Target: deoxynucleoside kinase from Enterobacterales.

Target sequence: MRENFLFMDPWSAPARVKIQHRRPVYICLSGNSGAGKSTLLRKIAVALYQEDEHTLAIDEKAVHHHLLPYLFDDTPRYGYLIQLNFMIQRALLIKSWLEQGYNLVMERSHVEDYIFINFLRRAEYITASQYESYMSLWREIAKLLPDPDVIVLMDFDLHHSLNNLNRDEQCGIRPQEFPDEAMKEKWLGGWHDEYQTFITNLPDSLQARVVKFSAADTVEKLSDKVLGNIREIRSSHASKDYCLSDY

Starting minibinder: MRKTKKERIKELRRLSKLLRKKVDKFMVEEGMSAKDKGEIQKEMAAMETKLINFDPDDAIKGMKELAKE

Here is the predicted structure of the unmutated complex.
């Protein structure tokens, strides 16, 4: 398995000043809206923090766009721009913290960002030209970032996601973001399908990093498995000098 | 080794500049409208400002308190 920082672009190139720290790990939680990622994110992050204090948890709210409230009012106008912004913002967030030596436990990942554009294209909200442009930039950004060391897949069906979303809206925990039930089902359903395709299409090297979390699992058991995987990765790699050099 | 705040901000600005160069070149090559390019540039600047204002020591303290629970 390649070391994460050896494949980062010139941002990781040698510098005048070496930074002496352990190789940071990049853990992500992947799954549909309403799958329960936030609760699991916190538990994994605390567990990792107890072994390595240089650990940050980053939820989906770390990336924002001021036009997001208007997405459903005019999806062809706003959808492409919003998704492009999320991809770019996520890249900066991931790169900057990993380069500073922090372990990252993150809700969503840069490797899954394209699935949302796939949905917009399949639903004909964006043009083929916009899709190809997004994918071109996504490929460039992927070269700038390491692969996640562990991908926690929230393996729940669409009904589970809808129930959680509806419950959270009724309880006031989550705002009503969809204009009606038909739109909610269309979008969560579309995202669900894209996550299924995403998992099947992962290259073998990333498939090996997937840890599924389903209704039969407990947070404690999953956290133990994730930490076991991290310990194995760390025992296989020595600490590396790397540089936040002049690029 | 722990970086000073000034050192972290300097490195963050450097990283942001490198990403911005790649994105700006991409947006020109794809023929994006001036309005759409402006929106992306604005949001990149906002993210940079958010990261500048974020203190890792405060996040570590938060994780430490959470871990005690």
């Amino acid at each position: 398995m390649r070391e994460n920082f050896l494949f980062m672009d010139p941002w990781s190139a040698p510098a005048r000043v070496k930074i002496q720290h352990r190789r940071p790990v990049y853990i992500c939680l992947s799954g549909n809206s309403g799958a329960g990622k936030s609760t699991l994110l916190r538990k994994i992050a605390v567990a990792l923090y107890q072994e390595d204090e240089h650990t940050l948890a980053i939820d989906e709210k770390a990336v924002h766009h001021h036009l997001l409230p208007y997405l459903f009012d005019d999806t062809p106008r706003y959808g492409y721009l919003i998704q492009l912004n999320f991809m770019i913002q996520r890249a900066l967030l991931i790169k900057s913290w990993l380069e500073q030596g922090y372990n990252l436990v993150m809700e969503r990942s840069h490797v899954e960002d394209y699935i949302f554009i796939n949905f917009l294209r399949r639903a004909e909200y964006i043009t083929a030209s916009q899709y190809e442009s997004y994918m071109s930039l996504w490929r460039e950004i992927a070269k700038l970032l390491p692969d996640p060391d562990v991908i926690v897949l929230m393996d729940f069906d669409l009904h589970h996601s809808l129930n959680n979303l509806n419950r959270d809206e009724q309880c006031g925990i989550r705002p009503q973001e969809f204009p009606d039930e038909a739109m909610k089902e269309k979008w969560l359903g579309g995202w669900h399908d894209e996550y299924q395709t995403f998992i099947t299409n992962l290259p073998d090297s990333l498939q090996a990093r997937v840890v599924k979390f389903s209704a039969a699992d407990t947070v404690e058991k999953l956290s133990d498995k994730v930490l076991g995987n991290i310990r194995e990765i760390r025992s296989s790699h020595a600490s590396k000098d790397y540089c936040l050099s002049d690029y | 080794m722990r970086k000073t705040k000034k050192e972290r901000i300097k490195e963050l600005r450097r990283l942001s500049k490198l990403l911005r160069k790649k994105v700006d070149k991409f947006m020109v090559e794809e023929g994006m409208s001036a309005k759409d390019k402006g929106e992306i540039q604005k949001e990149m600047a906002a993210m940079e400002t958010k990261l500048i204002n974020f203190d890792p020591d405060d996040a570590i303290k938060g994780m430490k308190e959470l871990a005690k629970e």

All structures and outcomes here are model predictions, and none has been tested experimentally.

The first trial changes the binder's E to D at position 48 and P to N at position 56. Judged against the starting design, the first parent, the pair diminishes predicted binding. P56 in helix 3 rests on the target's W97 and Y102, while E48 in helix 2 only grazes target L92. Polar asparagine may suit those aromatic rings poorly, but the variant cannot be placed reliably.

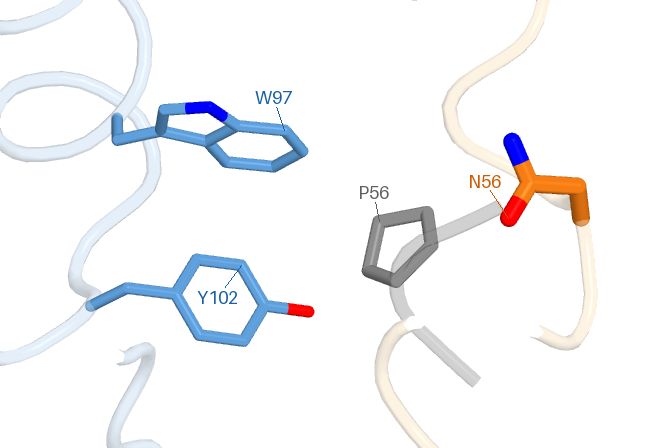
P to N at position 56, overlaid on the parent's pose, with the old side chain gray, the new one orange, and target W97 and Y102 blue. The close-ups each come from a single predicted structure, whose polar contacts are dashed; the description keeps to bonds found in a majority of the models.

According to the prediction, E to Q at position 11, L to Y at position 51 and L to M at position 66 make the binder worse at holding the target. In the parent, E11 has no consistent partner, L51 meets target L92 and W97, and L66 meets target R42 and V46. Tyrosine could crowd the site, though an uncertain pose leaves the cause open.

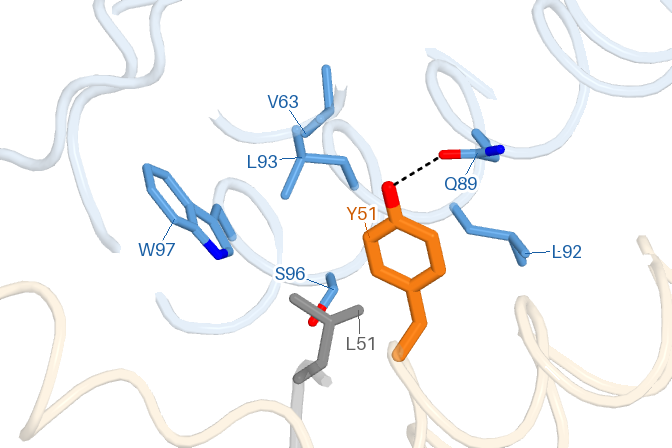
L to Y at position 51, with target L92, L93 and W97.

For L to E at position 19 and K to N at position 22, the computed call is strongly unfavorable. Both lie in helix 1, where L19 contacts target L92 and K22 contacts target L144. No dependable pose emerges, but burying a carboxylate against leucine is a plausible penalty.

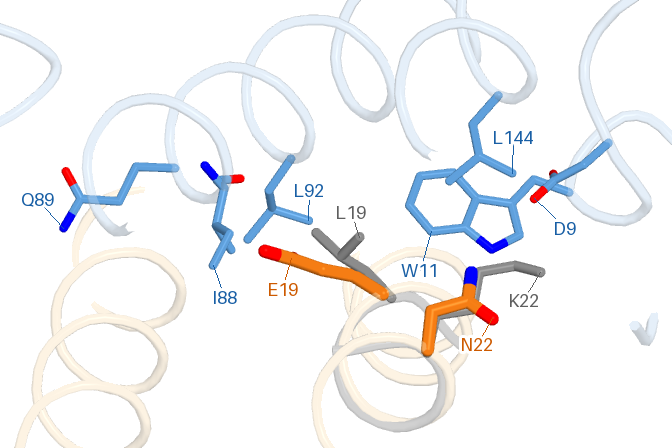
L to E at position 19 and K to N at position 22, overlaid on the parent's pose near target I88, L92 and L144.

Flag on S to L at position 16 and I to Y at position 40: predicted affinity loss. The parent's S16 just brushes target L92, while I40 in helix 2 fits against target L81 and L84. Either larger side chain might overfill its space, though the variant's placement is too uncertain to tell.

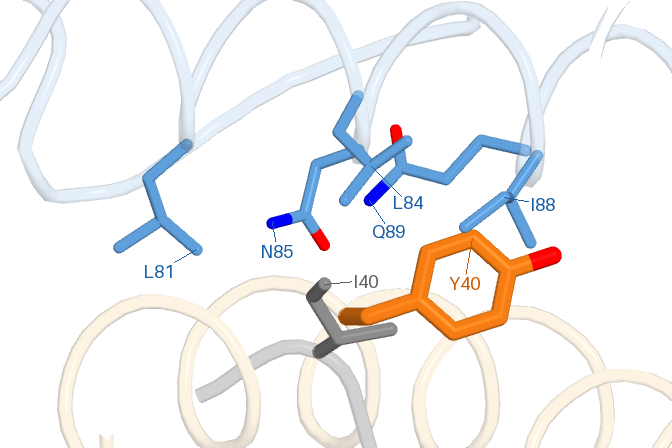
I to Y at position 40, overlaid on the parent's pose near target L81, L84 and N85.

Judged against the parent, I to Q at position 60 improves predicted binding. This helix 3 residue trades packing against target Y102 for a hydrogen bond to the backbone of target E53, suggesting that an amide suits the loop there. Binder R14 also gains a salt bridge with target E99. The variant becomes the parent.

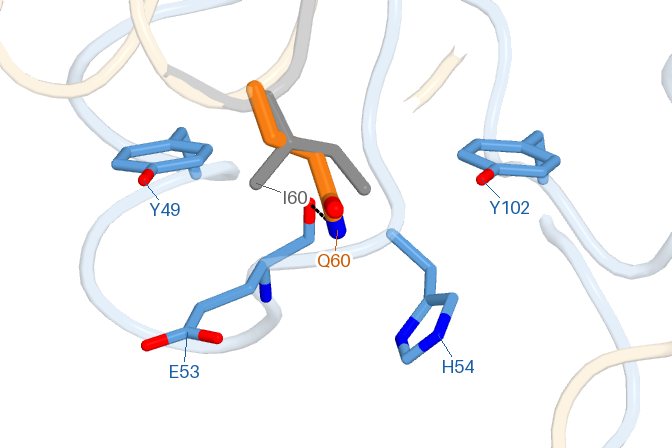
I to Q at position 60, with target Y49, E53 and Y102.

In the model, E to F at position 39 and M to W at position 47, both in helix 2, make the binder far better at holding the target. F39 gives up a hydrogen bond to target H66 but keeps target H65, L67 and L81, a largely nonpolar setting. W47 retains target Q89, L92 and L93, reaches A62 and V63, and hydrogen-bonds to the Q89 backbone. Binder L12 and S16 also settle against target L92. Either ring could contribute, and both carry forward.

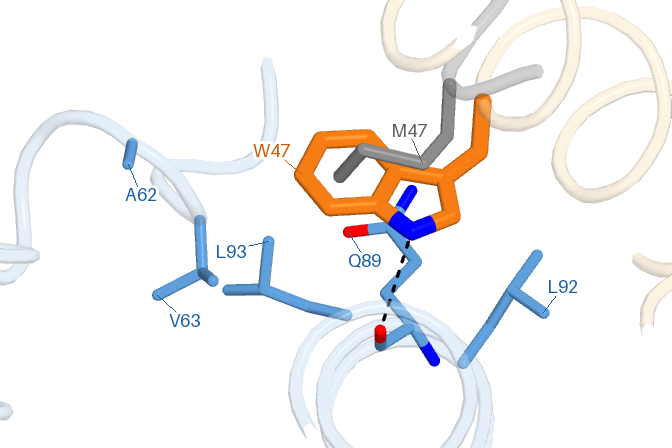
M to W at position 47, with target A62, V63, Q89, L92 and L93.

E to R at position 29 and W to M at position 47 are evaluated together, and the predicted effect is unfavorable. R29 adds a salt bridge with target E140 where glutamate has no lasting contact. M47 loses target A62, V63 and the Q89 backbone bond. Since binder F39 remains, this points to tryptophan mattering in its own right, although the accompanying substitution prevents a clean test.

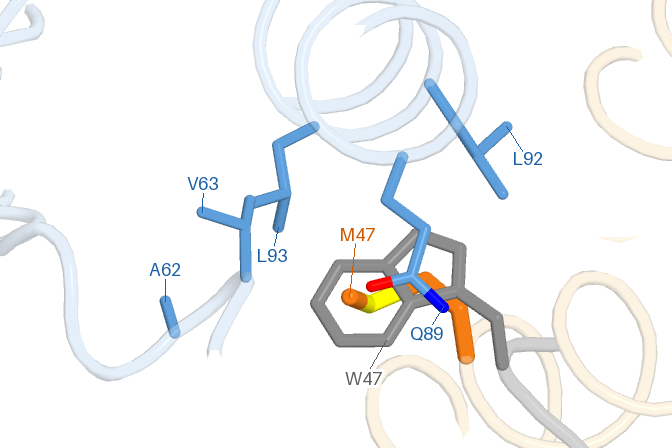
W to M at position 47, with target A62, V63 and Q89.

Flag on L to E at position 12 and A to V at position 59: large predicted affinity loss. E12 exchanges packing on target L92 for a hydrogen bond to target S96, while V59 sits more firmly on target L56. Binder S16 also loses target L92, and binder W47 loses target V63. The new contacts seem a poor trade for that packing.

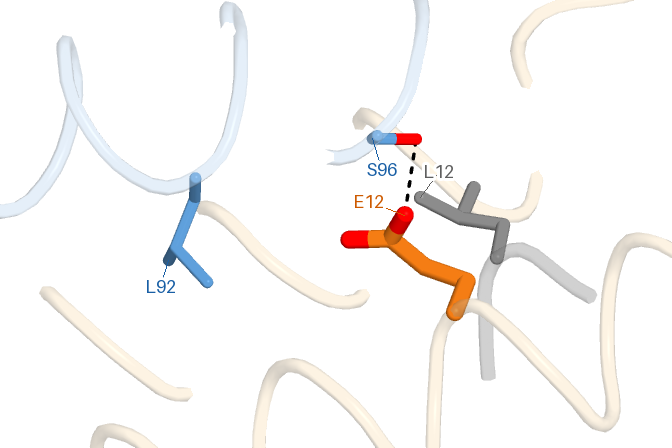
L to E at position 12, with target L92 and S96.

Relative to the parent, L to H at position 66 leaves predicted binding about the same. Near the end of helix 3, histidine keeps target V46 but drops R42, and the backbone of binder A67 gains a hydrogen bond to target Q50. This peripheral site appears tolerant. The parent keeps leucine.

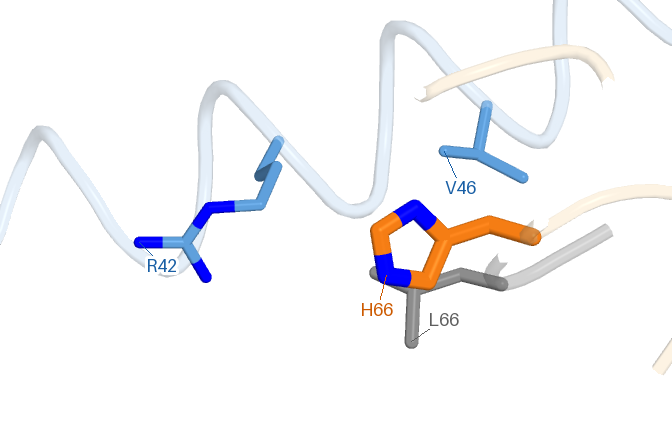
L to H at position 66, with target R42 and V46.

According to the prediction, P to R at position 56 makes the binder much worse at holding the target. Arginine still touches target W97 and Y102, but the binder moves, and its R2, L15 and S16 lose target H54, S96 and L92, respectively. Compact, rigid proline probably helps seat the whole binder.

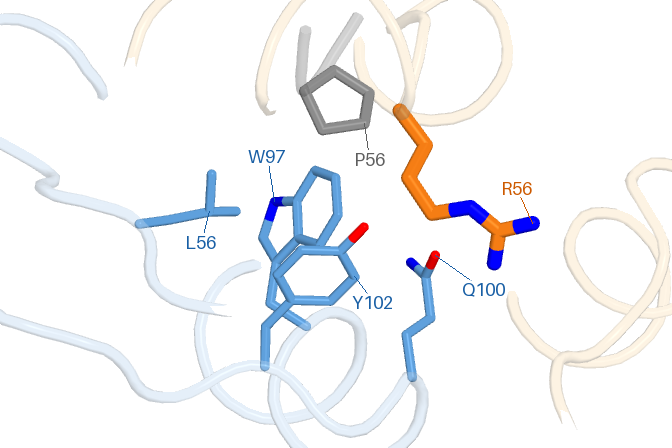
P to R at position 56, with target W97, Q100 and Y102.

For D to A at position 36 and L to Y at position 51, the modelled verdict is strongly unfavorable. In the parent's helix 2, D36 forms a salt bridge with target R77 and touches L81, while L51 lies against target L92 and L93. Alanine cannot keep the bridge, and tyrosine may again be too bulky, but there is no trustworthy pose to check either idea.

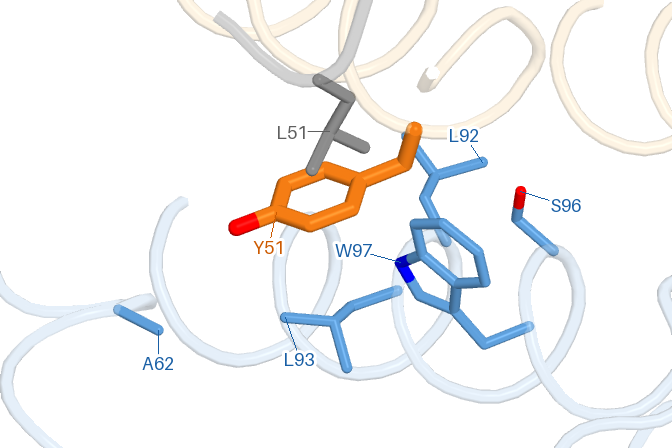
L to Y at position 51, with target A62, L92 and L93.

Flag on S to A at position 16, E to R at position 29 and M to V at position 63: predicted affinity gain. A16 stays on target L92. Position 29, previously unengaged, makes a hydrogen bond to target S136 and a salt bridge with target E140, which binder K22 now also reaches. V63 keeps target Y49 while releasing A45 and V46. Charge pairing is a plausible reason, though no substitution is isolated. All three enter the parent.

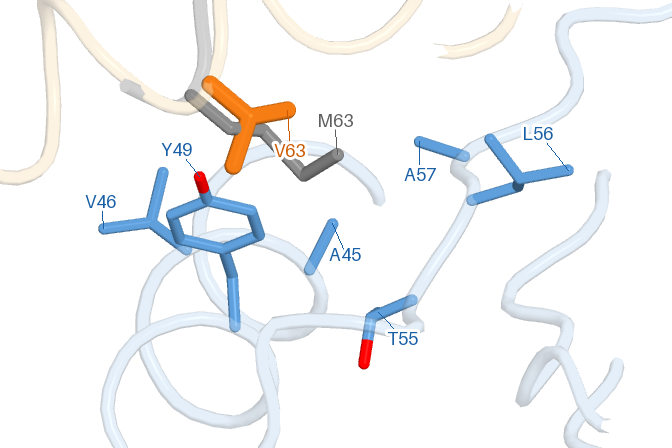
M to V at position 63, with target A45, V46 and Y49.

Judged against this parent, L to I at position 15 and L to E at position 66 confer essentially no change in expected binding. I15 preserves contact with target K95, S96 and E99 and adds L92. E66 lets go of target V46, again suggesting that position 66 contributes little. Neither is kept.

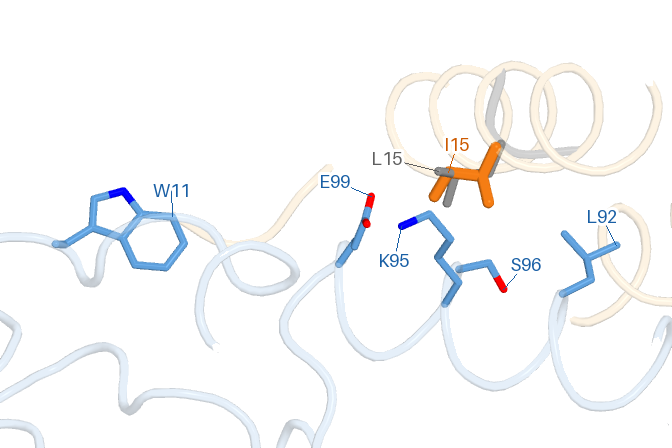
L to I at position 15, with target L92, K95, S96 and E99.

In the prediction, M to W at position 1, L to Y at position 12 and W to Y at position 47 leave the binder far worse at holding the target. The previously free N-terminal residue finds target H21 and H54, but Y12 leaves target L92 and scarcely reaches S96. Y47 moves its hydrogen bond to the backbone of target A62 and loses V63, L92 and L93. Uncovering this nonpolar patch is the likely cost.

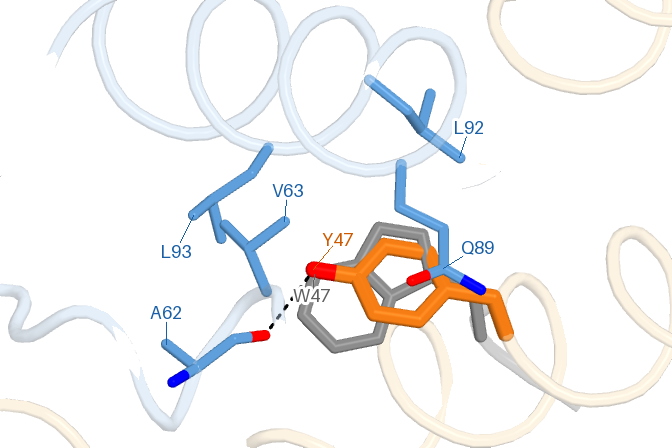
W to Y at position 47, with target A62, V63, Q89, L92 and L93.

L to R at position 51 is evaluated alone, and the computed call is strongly unfavorable. Leucine's contact with target L92 gives way to glancing contact with A62 and L93. The binder shifts, taking its L12 and A16 off target L92 too. A long, charged side chain apparently fits this hydrophobic surface badly.

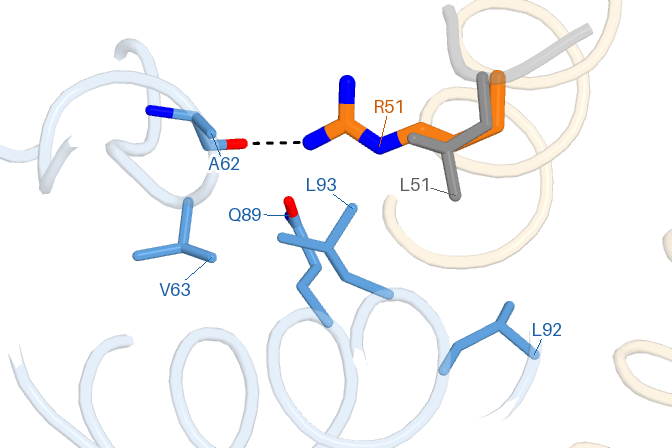
L to R at position 51, with target A62, L92 and L93.

The best design overall is the last parent: MRKTKKERIKELRRLAKLLRKKVDKFMVREGMSAKDKGFIQKEMAAWETKLINFDPDDAQKGVKELAKE

It carries S to A at position 16, E to R at 29, E to F at 39, M to W at 47, I to Q at 60 and M to V at 63. It is predicted to bind far better than the start, with a confidently modelled interface.

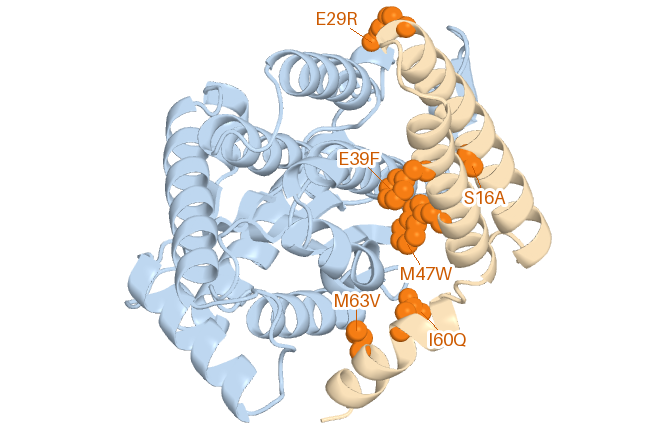
The final complex, with the target pale blue, the binder pale orange, and side chains that differ from the start as orange spheres.

The predictions favor a binder that covers the target helix from L81 to L93 with closely fitting nonpolar side chains. Target L92 is central, surrounded by binder L12, A16, L19, W47 and L51. Tryptophan at 47 offers both broad packing and a hydrogen bond to the target backbone, while binder F39 and I40 cover target L81. Proline is preferred at 56, against target W97 and Y102.

Around that core, the favored designs place polar partners: glutamine at 60 for the backbone of target E53, aspartate at 36 for target R77, and positive residues at 22 and 29 for target E140. Position 66 appears permissive, and 15 seems to accept either leucine or isoleucine.

The predictions argue directly against arginine at 51 or 56. From combined substitutions, they also caution against acids at 12 or 19, tyrosine at 12, 40 or 51, and replacing W47. An added polar contact appears not to be worth loosening the packing around target L92.